# Side-chain changes in a minibinder against ribosomal RNA large subunit methyltransferase H

The binder covers a largely nonpolar surface formed by two helices of the target and an adjoining loop, with polar and charged groups around its rim. The target is ribosomal RNA large subunit methyltransferase H from unclassified Hydrogenophilales, and the sequence may represent one domain of it. All structures and effects described here come from computation, not from measurement.

Target sequence: MKLHLLAVGHKMPGWINSGYDDYTRRMPPDLPLLLTEIKPGHRVAGEDGIKARQTEAERILTTLPAGCVPVVLDERGAQVTTRELAAWLQGWMAEGVSPAFVIGGADGLDDSVKTRAVKLLGLSKLTLPHALARVMLAEQLYRSVCIIKGHPYHRD

Starting binder, 84 residues: DEDEDEDEDEEARERLFRLLFRAMAFAMRYQDEPDANELFAEAIALFYKLEDEGEDNEPLEKELQKIIRRARAILDAIERAEAQ

Folding the sequences together gives this model.
Amino acid sequence: MKLHLLAVGHKMPGWINSGYDDYTRRMPPDLPLLLTEIKPGHRVAGEDGIKARQTEAERILTTLPAGCVPVVLDERGAQVTTRELAAWLQGWMAEGVSPAFVIGGADGLDDSVKTRAVKLLGLSKLTLPHALARVMLAEQLYRSVCIIKGHPYHRD
Amino acid sequence: DEDEDEDEDEEARERLFRLLFRAMAFAMRYQDEPDANELFAEAIALFYKLEDEGEDNEPLEKELQKIIRRARAILDAIERAEAQ
Repeated sequence: MKLHLLAVGHKMPGWINSGYDDYTRRMPPDLPLLLTEIKPGHRVAGEDGIKARQTEAERILTTLPAGCVPVVLDERGAQVTTRELAAWLQGWMAEGVSPAFVIGGADGLDDSVKTRAVKLLGLSKLTLPHALARVMLAEQLYRSVCIIKGHPYHRD
Repeated sequence: DEDEDEDEDEEARERLFRLLFRAMAFAMRYQDEPDANELFAEAIALFYKLEDEGEDNEPLEKELQKIIRRARAILDAIERAEAQ
């Protein structure tokens, strides 16, 4: 099983990349976390970003791996424990499918992406800056994989 | 060798971010606890200050150490309650 992450945004600050890479480097070889950055949609000053979100949605839907299980990050999504997230991953491993986690840009995600989602995942009750969301998701996925593998990191 | 001070400041900033991300991960794991939820809001506020490259590292490191100490205190309180 591969853990796919499609995140809107590119040219992130070095400290975001470093924080994210700390967790992906620790992933076991049989459960790699694979990032695909989605180019942000063009924004026009004074507009609400609907067109930018629609462009991003088209790019996301085109990029989704064939036969994947789309999981959209949404602040109103399911608040799950690390053990519950690990149980999701174990279920997908048993089904022979790979999840694709989707993180929107600054204006969020178009409904066309959310409609494709098998699950909506909420990382926090508080709204996260979208650039931070990829680092926090990577940490939660690594911790969940540690539960699956019995690695002591998950008890920290 | 003349650029080592710039590299040291950048390394220090990245170290602060890594520590902050760990504190945030702790706070997210316990977000049903009111004290941990407050800590998470403070960590987000510090994240924005660290994102501003015009801010000095030393005051921000002091704020981060307070967050870390509070995270440990919250964890200790949770463990005491579970032992009873």

Each variant is made from, and compared with, the working design, meaning the best design up to that point. Changed residues always belong to the binder.

Variant 1. Phe17 to Lys alters a first-helix residue that lies against the target's Trp15. Once this change is made, the binder is predicted to grip more loosely than the working design, which is retained. No reliable pose emerges, so the new contacts are unknown. A charged, flexible side chain is probably a poor substitute for a ring beside tryptophan.

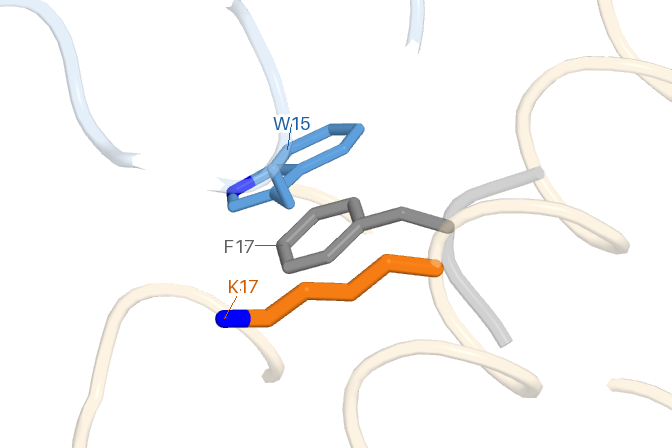
Phe17 to Lys beside Trp15, with the old side chain in gray, the new one in orange and the target's residue in blue. Each close-up shows one of several predicted models, with close polar atoms joined by dashes; the text goes by what most predictions agree on, which may be fewer bonds.

Variant 2. Arg29 to Asp reverses a charge in the first helix. The arginine sits near the target's like-charged Arg143 and hydrogen bonds to the backbone of its Asp156. The modelled interface is less stable, and the change is dropped. The binder's placement is uncertain, but losing the hydrogen bond may cost more than relieving the repulsion gains.

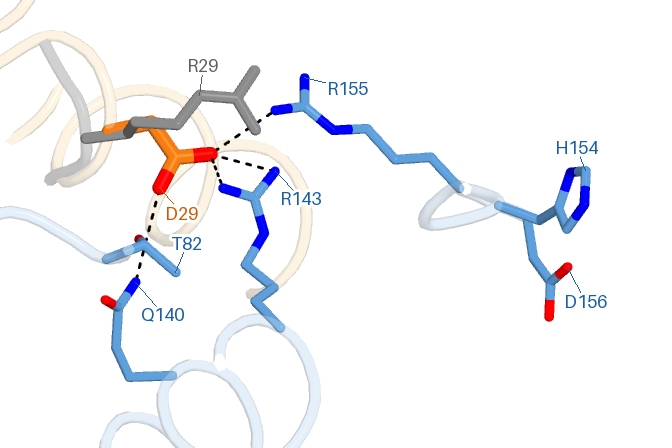
Arg29 to Asp, near target residues including Gln140, Arg143 and Asp156.

Variant 3. Met24 to Gly removes a first-helix side chain that rests on the target's Leu132 and Met136. The binder is predicted to hold the target far less firmly, so methionine stays. No dependable pose is obtained. Glycine plausibly leaves a gap over the nonpolar surface and also loosens the helix.

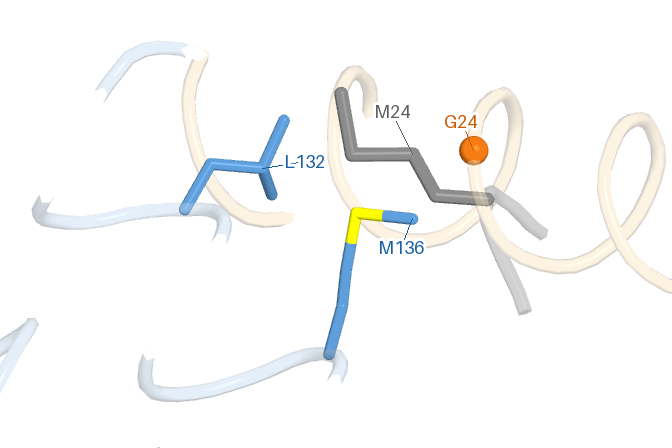
Met24 to Gly, with the target's Leu132 and Met136.

Variant 4. Tyr48 to Phe removes the hydroxyl from a second-helix ring that contacts the target's Pro129. Predicted affinity is lower, and the change is not kept. The ring still meets Pro129, while the binder's Gln31 loses its hydrogen bond to target Gln79 and its packing against Lys125. The local contacts do not explain the loss.

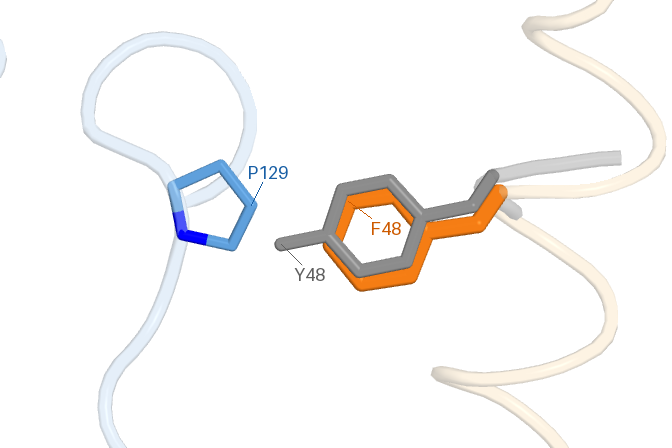
Tyr48 to Phe, next to the target's Pro129.

Variant 5. Phe40 to Asn replaces a second-helix ring that covers the target's Ser124, Leu126 and Leu128. With asparagine in place, predicted binding stays about level, and the working design keeps phenylalanine. Asn40 hydrogen bonds to Ser124 and still touches Leu126. Elsewhere, the binder's Gln31 gains contact with Ser124 and its Met24 loses contact with target Met136. The new polar interaction may offset the lost packing.

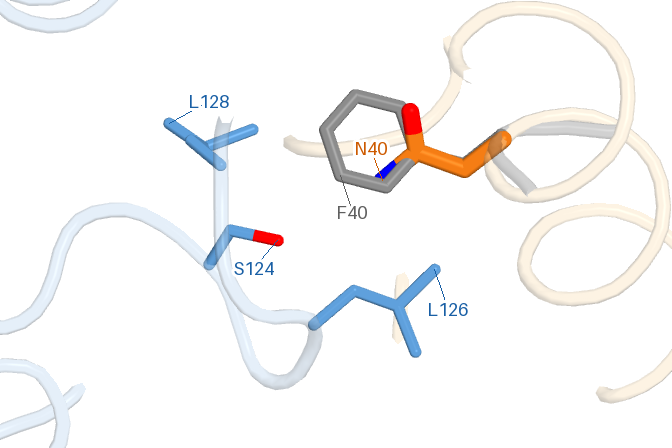
Phe40 to Asn, with the target's Ser124, Leu126 and Leu128.

Variant 6. Met24 to Tyr puts a phenol ring where methionine meets the target's Leu132 and Met136. The change produces a large loss in computed binding and is discarded. The complex has no well-defined pose. Taken with the glycine result, this suggests a site that needs filling but poorly accommodates a rigid ring with a polar tip.

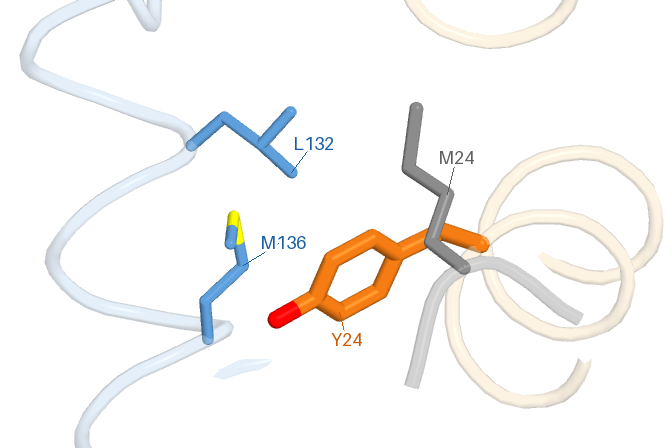
Met24 to Tyr, with the target's Leu132 and Met136.

Variant 7. Asn37 to Leu alters a second-helix residue that only grazes the target's Leu126. The binder is expected to grip far more tightly, and this variant becomes the working design. Leu37 packs against Leu126, while the binder's Gln31 and Ile44 gain contacts with target Ser124 and Leu128, respectively. Pairing leucine with leucine probably buries nonpolar surface that the amide left exposed.

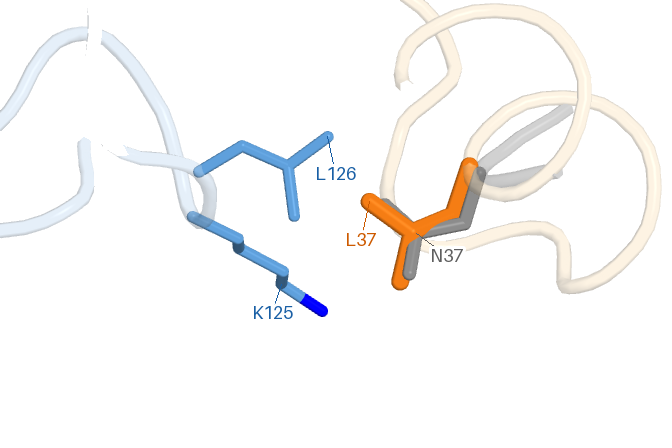
Asn37 to Leu, beside the target's Lys125 and Leu126.

Variant 8. Met24 to Phe places a purely nonpolar ring at the position facing the target's Leu132 and Met136. The interface is predicted to be less stable, so the change is set aside. Phe24 reaches both residues, but the binder's Gln31 loses its hydrogen bond to target Gln79. The binder's Ile44 shifts from Leu128 to Pro129 on the target, and its Arg29 gains a hydrogen bond to the Arg155 backbone. The ring may force a less favorable seating.

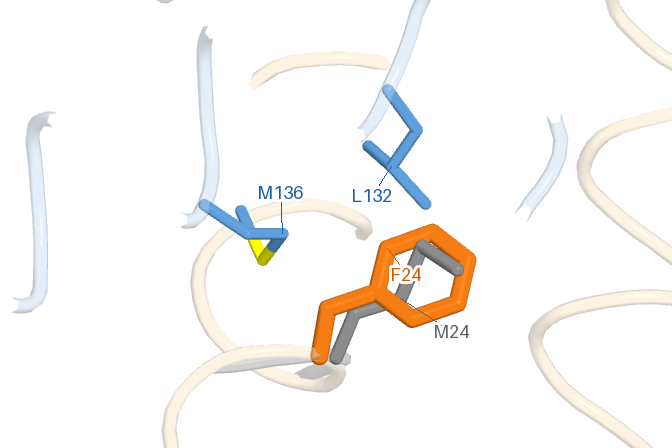
Met24 to Phe, with the target's Leu132 and Met136.

Variant 9. Ala41 to Arg lengthens a second-helix side chain that makes only marginal contact with the target's Leu126. In the model the binder holds about as firmly as before, and alanine is retained. Arg41 now lies against Leu126, but this seems to add little, perhaps because the binder's Leu37, Phe40 and Ile44 already cover that residue.

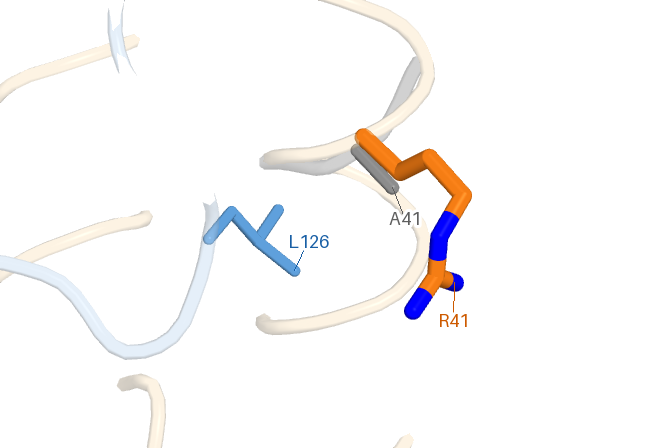
Ala41 to Arg, near the target's Leu126.

Variant 10. Phe47 to Met replaces a second-helix ring that touches the target's Trp15, Pro129 and Leu132. Computed affinity is lower, and the change is not adopted. Met47 keeps Trp15 and Leu132 but misses Pro129. The binder's Met28, Gln31 and Phe40 also lose contacts, although its Arg22 gains a salt bridge with target Asp156. A broad ring probably spans this patch better than a narrow chain.

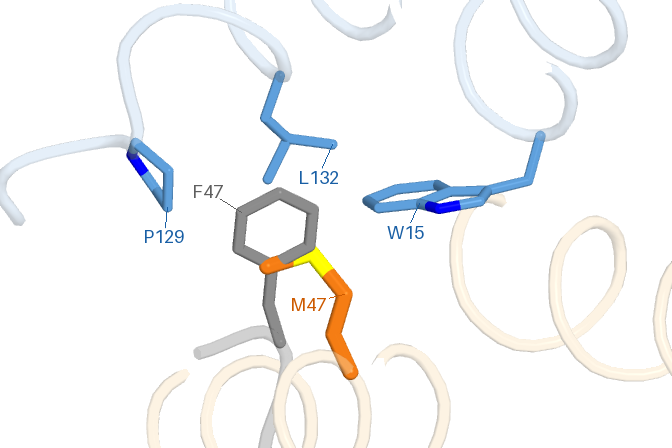
Phe47 to Met, among the target's Trp15, Pro129 and Leu132.

Variant 11. Glu14 to Ile alters a first-helix residue that brushes the target's Gly14, Trp15 and Ser18. Predicted binding rises, and the change joins Leu37 in the working design. Ile14 packs against Trp15 and Ser18, while the binder's Glu10 hydrogen bonds to the Trp15 backbone and its Arg13 contacts that same residue. Contact with target Gly19 passes from the binder's Phe21 to its Phe17. A nonpolar side chain likely lets this end of the helix settle around the tryptophan.

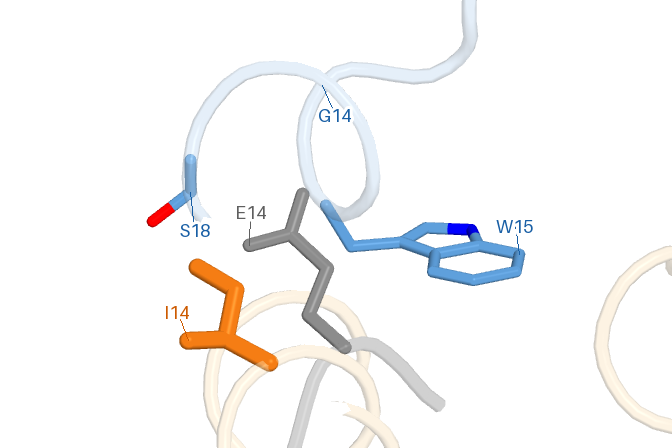
Glu14 to Ile, with the target's Gly14, Trp15 and Ser18.

Variant 12. Glu79 to Arg reverses a charge in the binder's third helix, at a position with no persistent target contact. It produces no net change in predicted binding and is not carried forward. The arginine makes no lasting contact either, which probably explains the indifference.

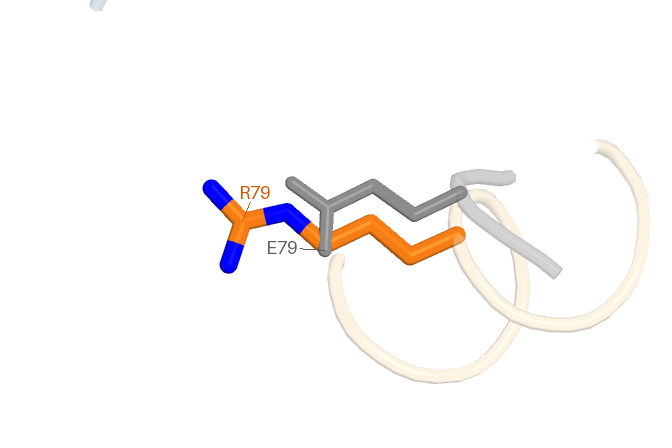
Glu79 to Arg, with no target residue close enough to be drawn.

Variant 13. Met24 to Phe is now made in the design carrying Ile14, where the methionine contacts only the target's Leu132. The modelled grip is looser, and methionine stays. Phe24 touches both Leu132 and Met136, but the hydrogen bond from binder Gln31 to target Gln79 is again lost. The binder's Arg18 also approaches the target's like-charged Arg25. Extra local contact apparently fails to repay the disturbance elsewhere.

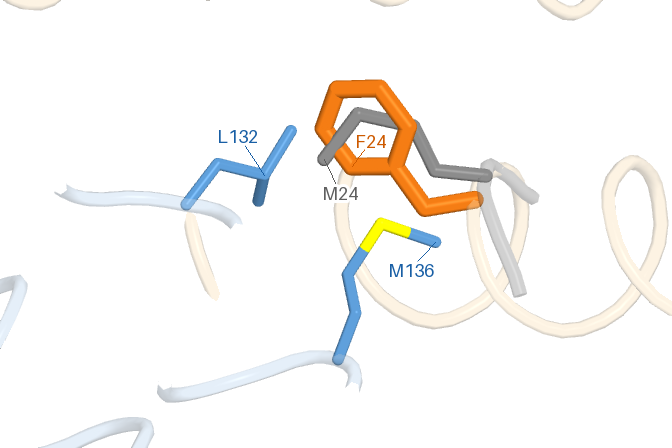
Met24 to Phe, shown against the target's Leu132 and Met136.

Variant 14. Glu51 to Arg reverses the charge of a second-helix residue lying against the target's Trp15. The computed interface is about as stable as before, and glutamate is kept. Arg51 also rests on Trp15, while the binder's Ile44 trades target Pro129 for Leu128. The contact probably relies on the carbon stem that both side chains share.

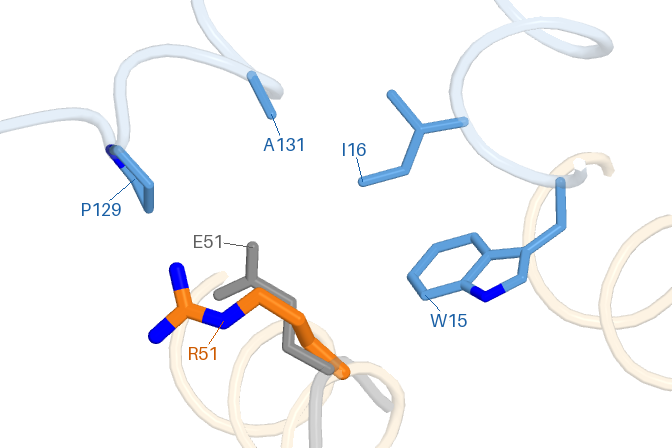
Glu51 to Arg, near the target's Trp15, Ile16, Pro129 and Ala131.

Variant 15. Arg29 to Trp replaces the arginine that packs against the target's Arg143, despite their like charges, and hydrogen bonds to the backbone of its Asp156. The binder is predicted to hold less firmly, and the change is dropped. Trp29 keeps the Arg143 contact but lacks the hydrogen bond. As with aspartate, that bond appears to matter more than removing the repulsion.

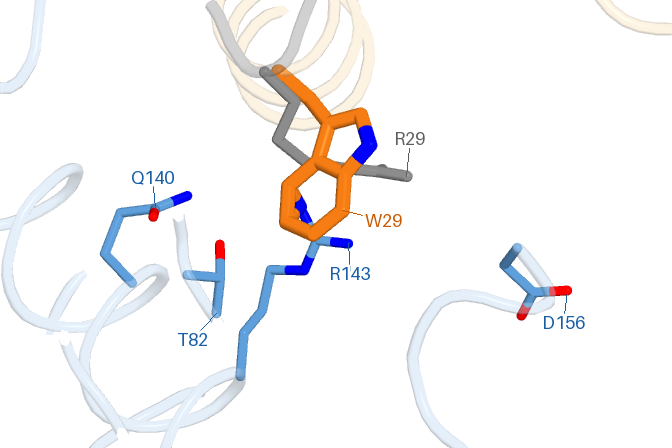
Arg29 to Trp, near target residues including Gln140, Arg143 and Asp156.

Variant 16. Gln31 to Tyr alters the loop between the binder's first and second helices. The glutamine hydrogen bonds to the target's Gln79 and to the backbone of Leu123 and Lys125, and packs against Ser124 and Lys125. Predicted affinity is far lower, so glutamine remains. Tyr31 merely rests against Gln79. The bulky ring probably cannot reproduce the amide's hydrogen-bond geometry.

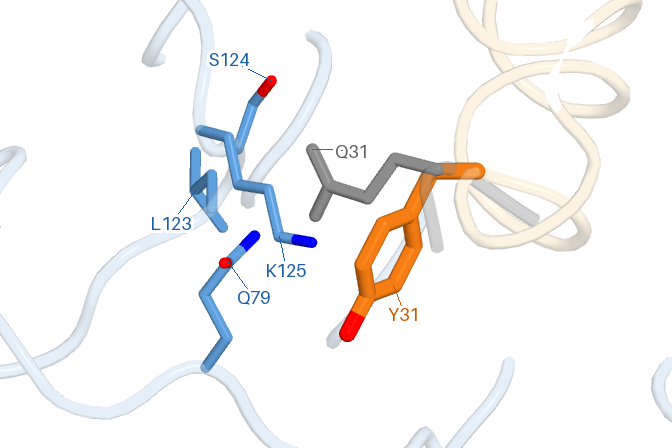
Gln31 to Tyr, with the target's Gln79, Leu123, Ser124 and Lys125.

Variant 17. Phe17 to Leu shrinks a side chain that now contacts the target's Trp15, Gly19, Leu132 and Val135. Predicted binding falls, and the change is not kept. Leu17 retains only Trp15. The binder's Glu10, Arg13 and Ile14 also lose contacts, though its Arg18, Phe21 and Ile44 gain others. Together with lysine, this suggests that the site needs the ring's reach as well as its nonpolar character.

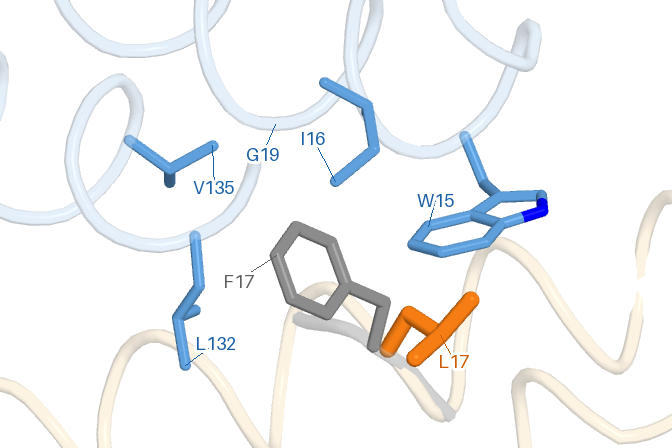
Phe17 to Leu, with the target's Trp15, Ile16, Gly19, Leu132 and Val135.

Variant 18. Gln31 to His substitutes an imidazole for the amide that hydrogen bonds to the target's Gln79 and the backbone of Leu123 and Lys125. It produces a large loss in modelled binding and is discarded. His31 scarcely reaches Gln79, and the binder's Arg18 moves near target Arg25. Although histidine can donate and accept hydrogen bonds, it seems, like tyrosine, to have an unsuitable shape here.

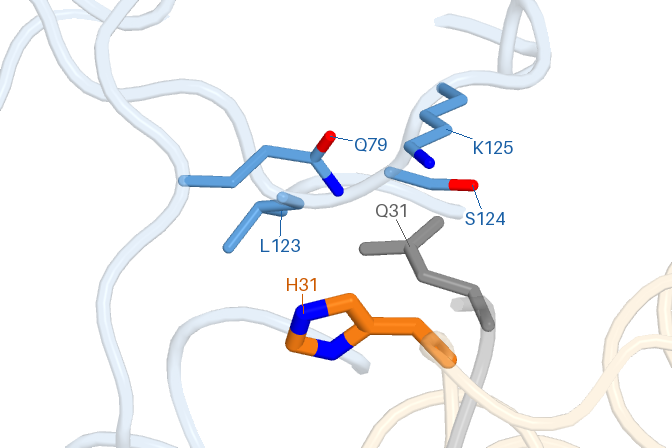
Gln31 to His, with the target's Gln79, Leu123, Ser124 and Lys125.

The best design overall is variant 11, which carries Asn37 to Leu and Glu14 to Ile. It is predicted to bind far better than the starting design, with a confidently modelled interface.

Final binder: DEDEDEDEDEEARIRLFRLLFRAMAFAMRYQDEPDALELFAEAIALFYKLEDEGEDNEPLEKELQKIIRRARAILDAIERAEAQ

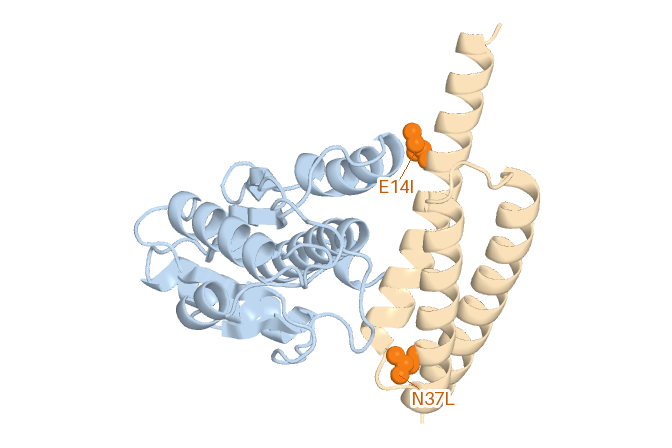
The whole final complex, with the target in pale blue, the binder in pale orange and the changed side chains, Ile14 and Leu37, as orange spheres.

The predictions favor a binder that covers the target's nonpolar surface from Trp15, across Leu132, to Leu126. Phenylalanines at binder positions 17 and 47 bridge Trp15 and Leu132, and flexible methionine is preferred at 24. Aliphatic residues at 14 and 37 extend the packing at either end. Tyrosine is preferred to phenylalanine at 48, for unclear reasons. The binder's Phe21 and Met28 also make broad contacts but are untested.

At the polar rim, the predictions favor glutamine at binder position 31, for the target's Gln79 and nearby loop backbone, and arginine at 29, for the Asp156 backbone. Positions 40, 41, 51 and 79 tolerate the changes tried without gaining from them. The models argue against glycine or rings at 24, rings at 31, non-aromatic replacements at 17 or 47, and giving up the hydrogen bond at 29 to relieve an apparent charge clash.